Interviewer: Which surface does this 64-residue minibinder cover? Its target is the bifunctional sulfate adenylyltransferase subunit 1/adenylylsulfate kinase protein from Rhodanobacteraceae, possibly a single domain of it.

Target sequence: MHDHTREHAPRWILRPRQQRWLERLLDNELAPLHGFLGRADYDSVLAAMHLADGTPWPFPVTLDVDEAFAATLDAGARIALCSPHGEPLARLDLSDIYYPDHLREVRLLYGHMDRRHPAIVQLLRHTGAVYLGGRVHDWRGVAVPRRPLDDAVGMVSSSHDLWGGNGSLHAIEPVGACVSHLLH

Starting binder: MSEAEEEEARERRVAAFVRRELRRRVAALPREELAGDSEDARNRLDAALVQIAVSLLPLMRALL

In silico complex, binder last:
Amino acid sequence: MHDHTREHAPRWILRPRQQRWLERLLDNELAPLHGFLGRADYDSVLAAMHLADGTPWPFPVTLDVDEAFAATLDAGARIALCSPHGEPLARLDLSDIYYPDHLREVRLLYGHMDRRHPAIVQLLRHTGAVYLGGRVHDWRGVAVPRRPLDDAVGMVSSSHDLWGGNGSLHAIEPVGACVSHLLH
Amino acid sequence: MSEAEEEEARERRVAAFVRRELRRRVAALPREELAGDSEDARNRLDAALVQIAVSLLPLMRALL
Repeated sequence: MHDHTREHAPRWILRPRQQRWLERLLDNELAPLHGFLGRADYDSVLAAMHLADGTPWPFPVTLDVDEAFAATLDAGARIALCSPHGEPLARLDLSDIYYPDHLREVRLLYGHMDRRHPAIVQLLRHTGAVYLGGRVHDWRGVAVPRRPLDDAVGMVSSSHDLWGGNGSLHAIEPVGACVSHLLH
Repeated sequence: MSEAEEEEARERRVAAFVRRELRRRVAALPREELAGDSEDARNRLDAALVQIAVSLLPLMRALL
């Protein structure tokens, strides 16, 4: 069976600023985040600087879109996040659509609402009215394990660590071969 | 007080400090580079915000 939804999946053309955030998520530079914040996390970060589950987190990481695009989405949509040239970069598994509180974001960032400040003007004028929350997956590499937490029980930490998984490890130490006890 | 309450109090103090640091770094951004009502100016703002966010995460974790 061919997946017909792949040819009709909603596509969002990322603005360069949005692609920048996506790249940090895909590179795991924003761990433990694996996607753009949903409403509960967004509200919690703005109010108390932690995710809804209590994980400390200082800054909202969000994906803004216009209302016209948001209106085309069904619950549970899988959205292609595309470069400005139309190339798919990631899949967003949509879990939340919400209206943000941009004024509260400004207050978090600046402690005030001086609308004469250029950065505040930019944020208020050039941020879309609707946010999408959900996990992101690299377009090419993540089609395989979608429910990783439940299905990954046997995926022990045979990580592709920094060594690229060289199996013929010549660690002779009496250590339980925890060569990755990285005293960095 | 319980260990859970002490942990929450420490987390709140760290959060308050990180919030002040976030605001300080954002306030220090060059206003001239953010001038203009354009998508390019918004892109420069977010480039700076990404760098600030990436730098604040290790700071916050080191304090917790």

Designer: Its two helices and their connecting loop lie across target helices and loops that mix arginines with aromatic and other nonpolar side chains. All structures and binding effects here are computed, not measured. Each mutant is built from, and compared with, the best design so far, the template.

Interviewer: How does L to P at position 45, with L to A at position 64, compare with the template?

Designer: It falls short in predicted affinity. Binder L45 rests against target A119 and binder L64 against target P56, and neither replacement keeps a steady contact. Proline may also distort the second helix.

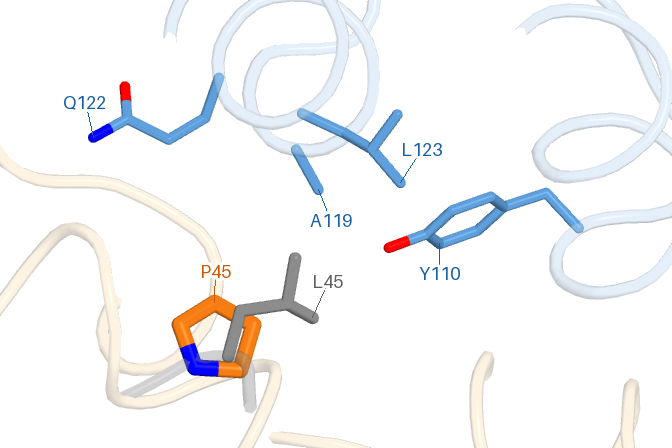
L to P at position 45, old side chain gray and new orange, with target Y110, A119, Q122 and L123 in blue. Here and below, any dashes link polar atoms that lie close in one sampled model; some don't hold up in repeat predictions, and the text doesn't count them.

Interviewer: Is N to D at position 43, with V to R at position 50, likely to hurt?

Designer: Yes, it is predicted to hurt badly, and no reliable pose emerges. Binder N43 hydrogen-bonds to the target's R17 backbone, while binder V50 nestles against target R20, W21 and R24. Another arginine there plausibly brings crowding and repulsion.

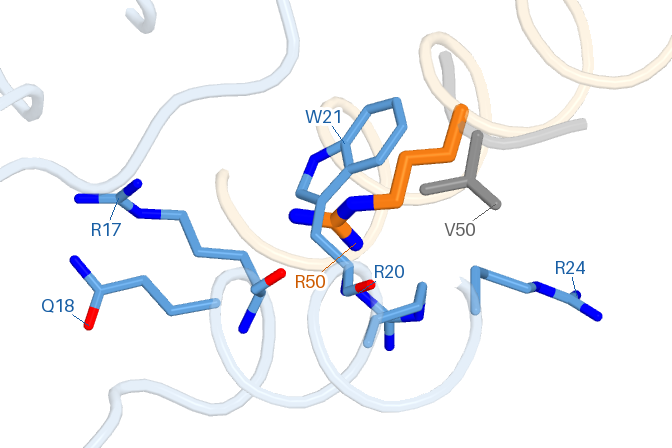
V to R at position 50, laid onto the earlier pose, with target R17, R20, W21 and R24.

Interviewer: Judge R to Y at positions 19 and 42, with L to A at position 57. Does binding drop?

Designer: Yes, predicted binding drops sharply. The pose moves, with binder Y19 trading target M49 and L108 for H50 and P56, and binder Y42 staying against target R17 and Q122. Alanine gives up the leucine's packing against target L30, W57 and P58, probably part of the cost.

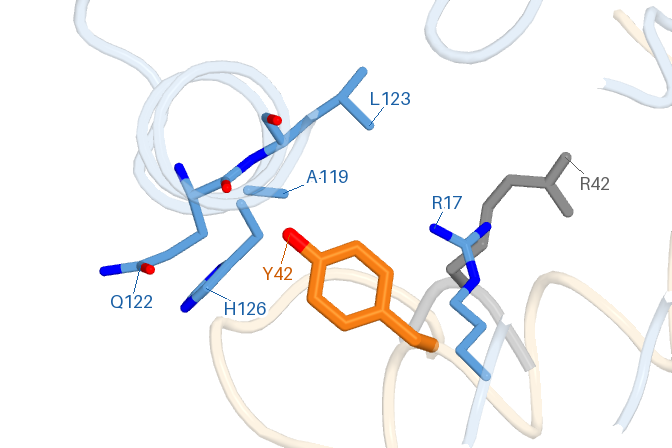
R to Y at position 42, the old binder laid onto the new pose, with target R17, Q122 and L123.

Interviewer: Say whether R to K at position 23, with R to F at position 42, raises binding.

Designer: It doesn't; predicted binding is flat, though the binder shifts. Lysine keeps the hydrogen bond to the target's L108 backbone but not R107's. Phenylalanine still lies against target Q122 and H126, and removing a positive charge near target R17 may offset the lost bonds.

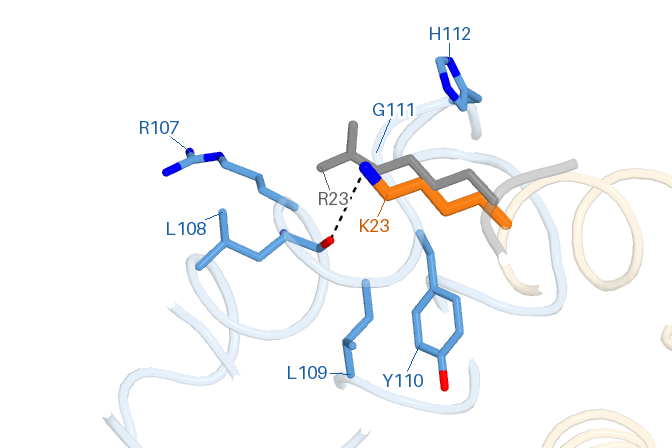
R to K at position 23, with target R107, L108, L109 and H112.

Interviewer: Is N to D at position 43, with V to I at position 50, an improvement?

Designer: Yes, a predicted improvement, and both edits enter the template. Aspartate retains the bond to the target's R17 backbone, and its charge may suit the nearby arginines. Isoleucine still meets target R20, W21 and R24, perhaps filling the space better. With binder D43 present, isoleucine far outdoes arginine, but the gain over the start could come from either edit.

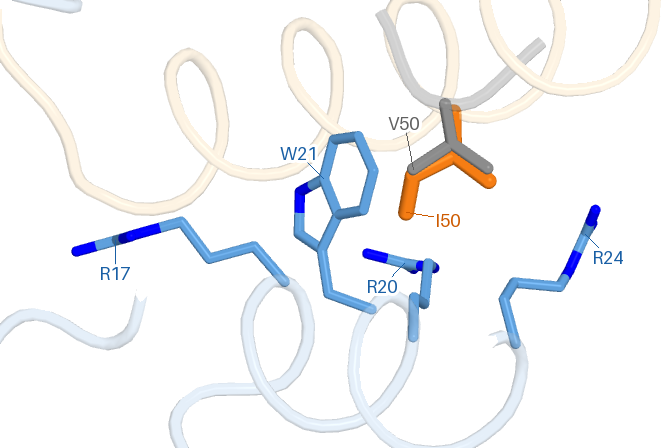
V to I at position 50, with target R17, R20, W21 and R24.

Interviewer: What would you expect from A to R at position 16, with R to K at position 61?

Designer: Expect weaker binding. Binder position 16 still touches target M49, and lysine preserves the bond to the target's A31 backbone, so these contacts don't explain the decline.

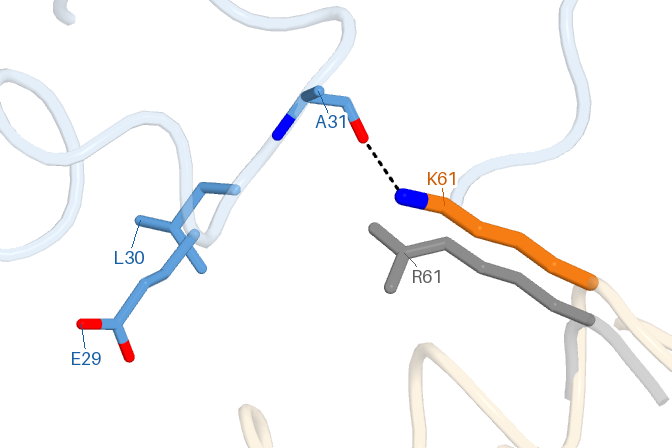
R to K at position 61, with target E29, L30 and A31.

Interviewer: How does V to W at position 26, with S to Q at position 38, compare?

Designer: It is predicted to trail the template. Tryptophan keeps the valine's contact with target Y110 and adds H112, H117, A119 and I120, while binder position 38 stays peripheral. However, binder L34 and D37 lose contacts, so the large ring may displace the loop.

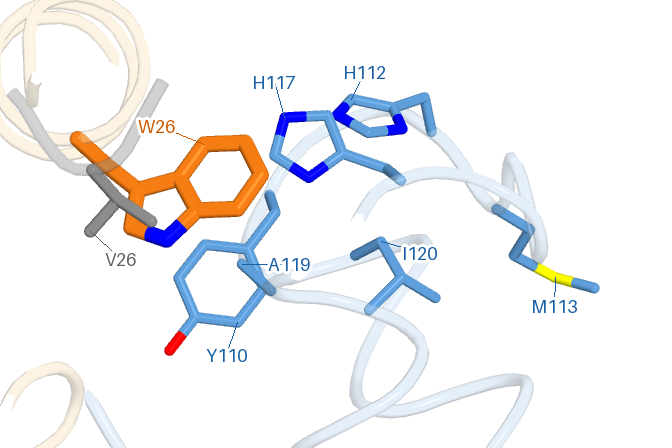
V to W at position 26, with target Y110, H112, H117 and I120.

Interviewer: Would S to R at position 38, with L to Y at position 57, harm the interaction?

Designer: No, it is predicted to stay about the same, and the template stands. Binder position 38 still only grazes the target. Tyrosine keeps the leucine's contact with target W57 and exchanges L30 and F59 for P32 and P58, suggesting that this patch accepts another large side chain.

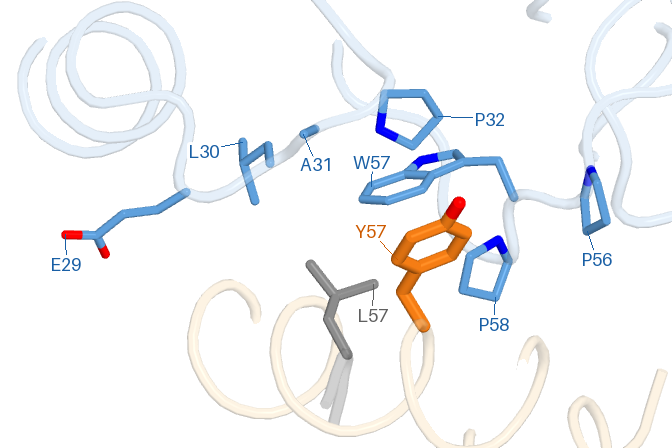
L to Y at position 57, with target L30, P32, W57 and P58.

Interviewer: Take R to V at position 31, with L to P at position 34. Does binding fall?

Designer: Yes, predicted binding falls. Valine retains target P118 but loses H117. Proline loses the leucine's packing against target A119 and its backbone bond to target Q122, possibly because proline restricts the loop's shape.

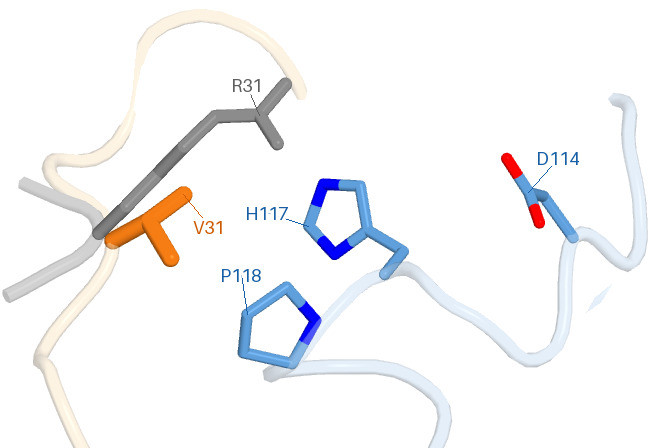
R to V at position 31, with target D114, H117 and P118.

Interviewer: Does binding rise with A to E at position 9, R to E at position 42 and I to V at position 50?

Designer: It doesn't; predicted binding is lower. Binder position 9 remains off the interface. Binder E42 gains a salt bridge to target R20 but loses the arginine's contacts with target Q122, L123, H126 and T127. The pose changes, and valine trades target R20 for L30. The new charge pair apparently cannot make up for the rest.

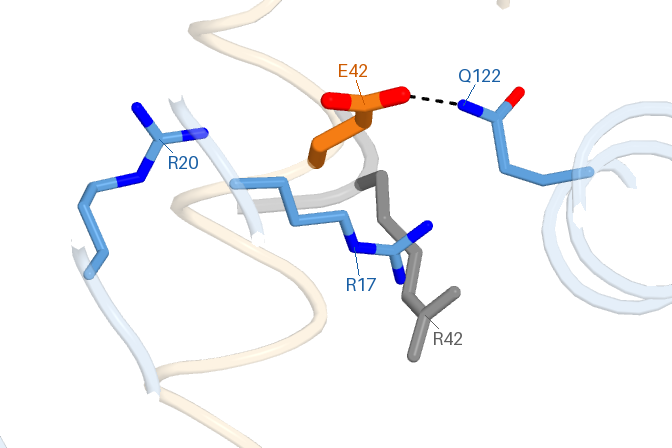
R to E at position 42, the old binder laid onto the new pose, with target R17, R20 and Q122.

Interviewer: Is R to P at position 31, with L to A at position 64, an advance?

Designer: No, it is a predicted step backward. Proline loses the arginine's contacts with target H117 and P118, and alanine only brushes target P56, where leucine packs. Either loss could matter.

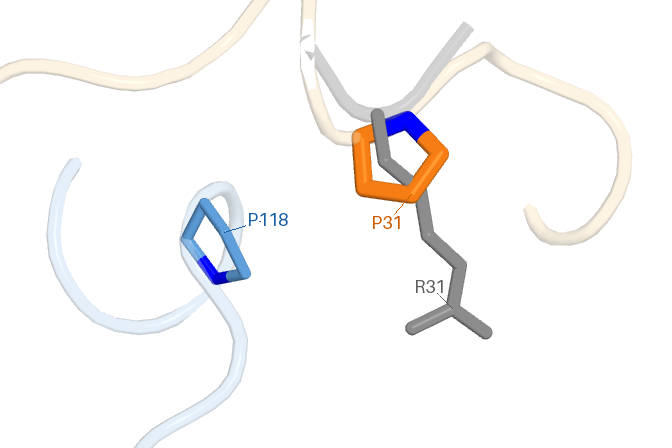
R to P at position 31, the old binder laid onto the new pose, with target P118.

Interviewer: What do you expect from R to V at position 31, L to Y at position 34 and A to G at position 53?

Designer: Expect stronger binding, and all three edits join the template. Valine keeps target H117 and P118, while tyrosine lies against P118 in place of the leucine's contacts with A119 and Q122. Glycine largely gives up the alanine's packing against target F59. An aromatic ring often sits well on proline, but no edit is isolated, and the same valine appears in the mutant with binder P34 that fares worse.

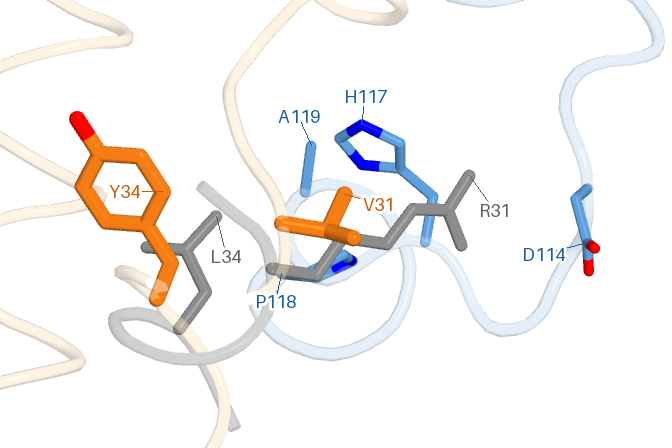
R to V at position 31 and L to Y at position 34, with target H117, P118 and A119.

Interviewer: How does the mutant with R to V at position 19, R to Y at position 23 and L to W at position 57 compare?

Designer: It falls far short in the prediction, with no dependable pose. In the template, binder R19 hydrogen-bonds to the target backbone at V45, L46 and L108, and binder R23 at L108 and L109. Neither replacement is likely to reproduce that network, and tryptophan may be too bulky for the leucine's place against target W57 and P58.

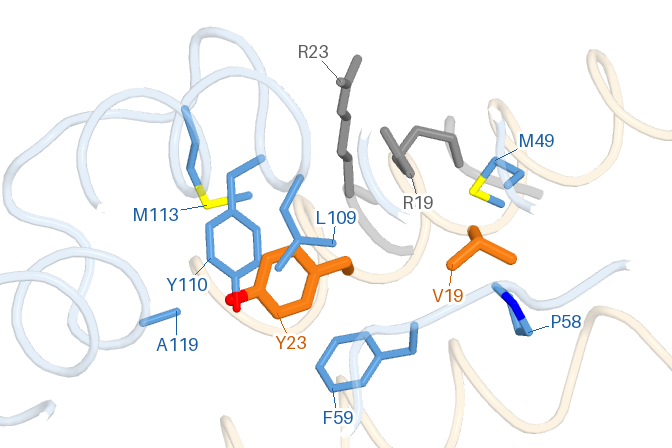
R to Y at position 23 and R to V at position 19, laid onto the earlier pose, with target M49, L109 and Y110.

Interviewer: Are V to F at position 54, L to A at position 57 and R to K at position 61 likely to hurt?

Designer: Yes, together they are predicted to hurt. Phenylalanine keeps target R24 but leaves W21 for E29 and L30. Alanine still meets target W57 and P58, with less surface to offer, and this time lysine loses the bond to target A31.

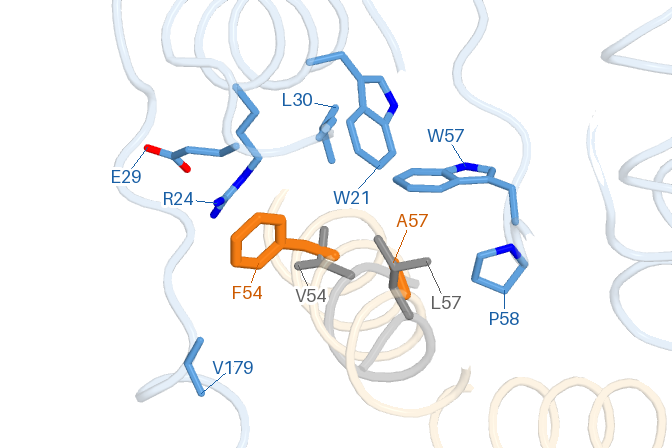
V to F at position 54 and L to A at position 57, with target W21, R24, L30 and W57.

Interviewer: Judge D to L at position 46, with I to V at position 50. Does binding decline?

Designer: Yes, predicted binding declines, and the binder repositions. Leucine still touches target R17 but cannot make the aspartate's salt bridge to it or hydrogen bond to target Q122. Of the isoleucine's partners, target R17, R20 and W21, valine keeps only W21.

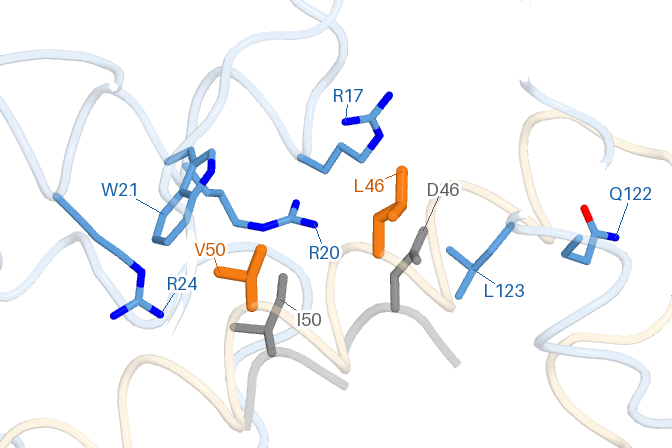
I to V at position 50 and D to L at position 46, with target R17, R20, W21 and Q122.

Interviewer: Say whether Y to R at position 34, L to F at position 45 and L to S at position 49 raise binding.

Designer: They don't; they lower predicted binding greatly. In an altered pose, arginine leaves target P118 for H117, A119 and Q122, and phenylalanine leaves target P118 and Q122 for Y110, A119 and L123. Serine loses the leucine's packing against target A119. Added bulk beside a new polar gap may spoil the helix's fit.

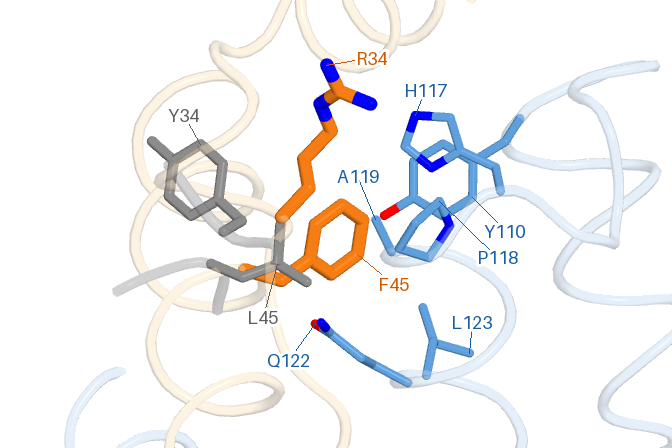
L to F at position 45 and Y to R at position 34, with target Y110, H117, P118 and A119.

Interviewer: Is S to E at position 55, with R to K at position 61, an improvement?

Designer: No, it is predicted to be on par, so the template stays. Binder position 55 makes no lasting contact either way, and lysine maintains the bond to the target's A31 backbone. This hints that the other mutants carrying K61 suffer from their accompanying edits.

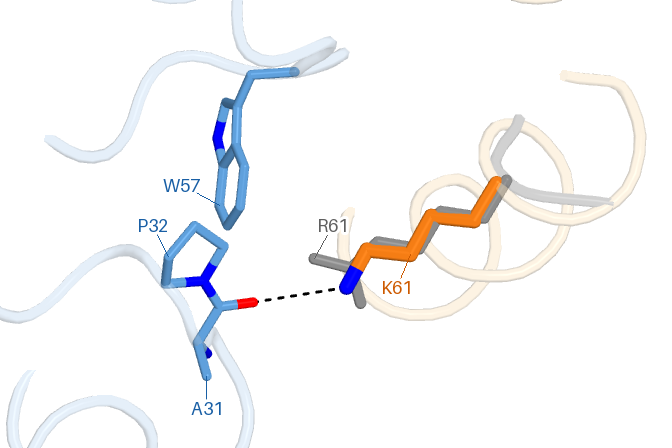
R to K at position 61, with target A31, P32 and W57.

Interviewer: What would you expect from A to L at position 27, D to S at position 46 and I to T at position 50?

Designer: Expect weaker binding. Leucine reaches target M113 and R116, where alanine hardly engages. But the pose moves, serine loses the salt bridge to target R17 and the bond to Q122, and threonine keeps only target W21. Those losses seem to outweigh the new packing.

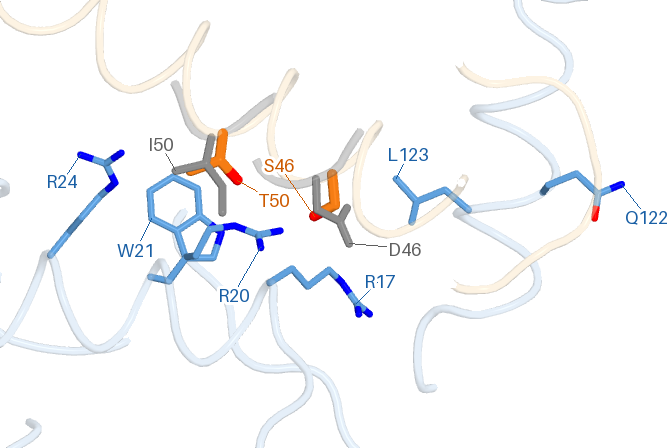
I to T at position 50 and D to S at position 46, with target R17, R20, W21 and Q122.

Interviewer: Which design comes out best?

Designer: The one carrying R to V at position 31, L to Y at position 34, N to D at position 43, V to I at position 50 and A to G at position 53. It is predicted to bind far better than the start, with a confidently modelled interface.

Final sequence: MSEAEEEEARERRVAAFVRRELRRRVAALPVEEYAGDSEDARDRLDAALIQIGVSLLPLMRALL

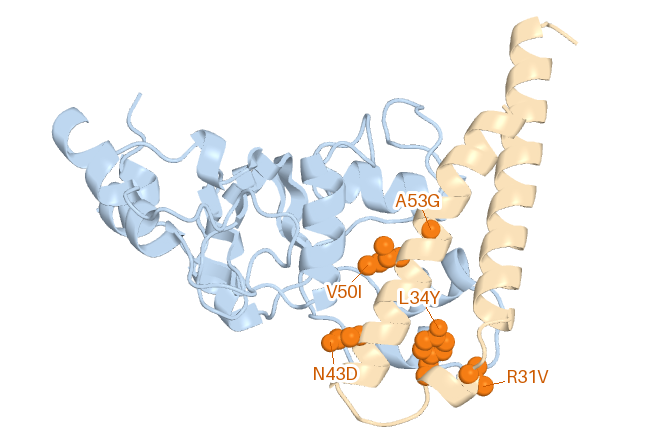
The final complex, target pale blue and binder pale orange, with side chains that differ from the start as orange spheres.

Interviewer: What does this target want from a binder?

Designer: On the second helix, the predictions favor aspartate at position 46 for target R17 and Q122, with another nearby at 43, and isoleucine at 50 against target R20 and W21. They favor leucines at 45 and 49 against target P118 and A119, and sizeable nonpolar side chains at 57, 60 and 64 over target P56, W57 and P58.

On the first helix, they favor long hydrogen-bond donors at 19 and 23 that reach the target backbone, namely arginine, with lysine apparently tolerated at 23. In the loop, they favor valine at 31 and tyrosine at 34 around target P118, in company with glycine at binder position 53.

They argue against proline at binder positions 31, 34 or 45, tryptophan at 26, arginine at 50, losing the acid at 46, and shrinking 49, 50, 57 or 64. Because every mutant combines edits, each of these preferences remains an inference.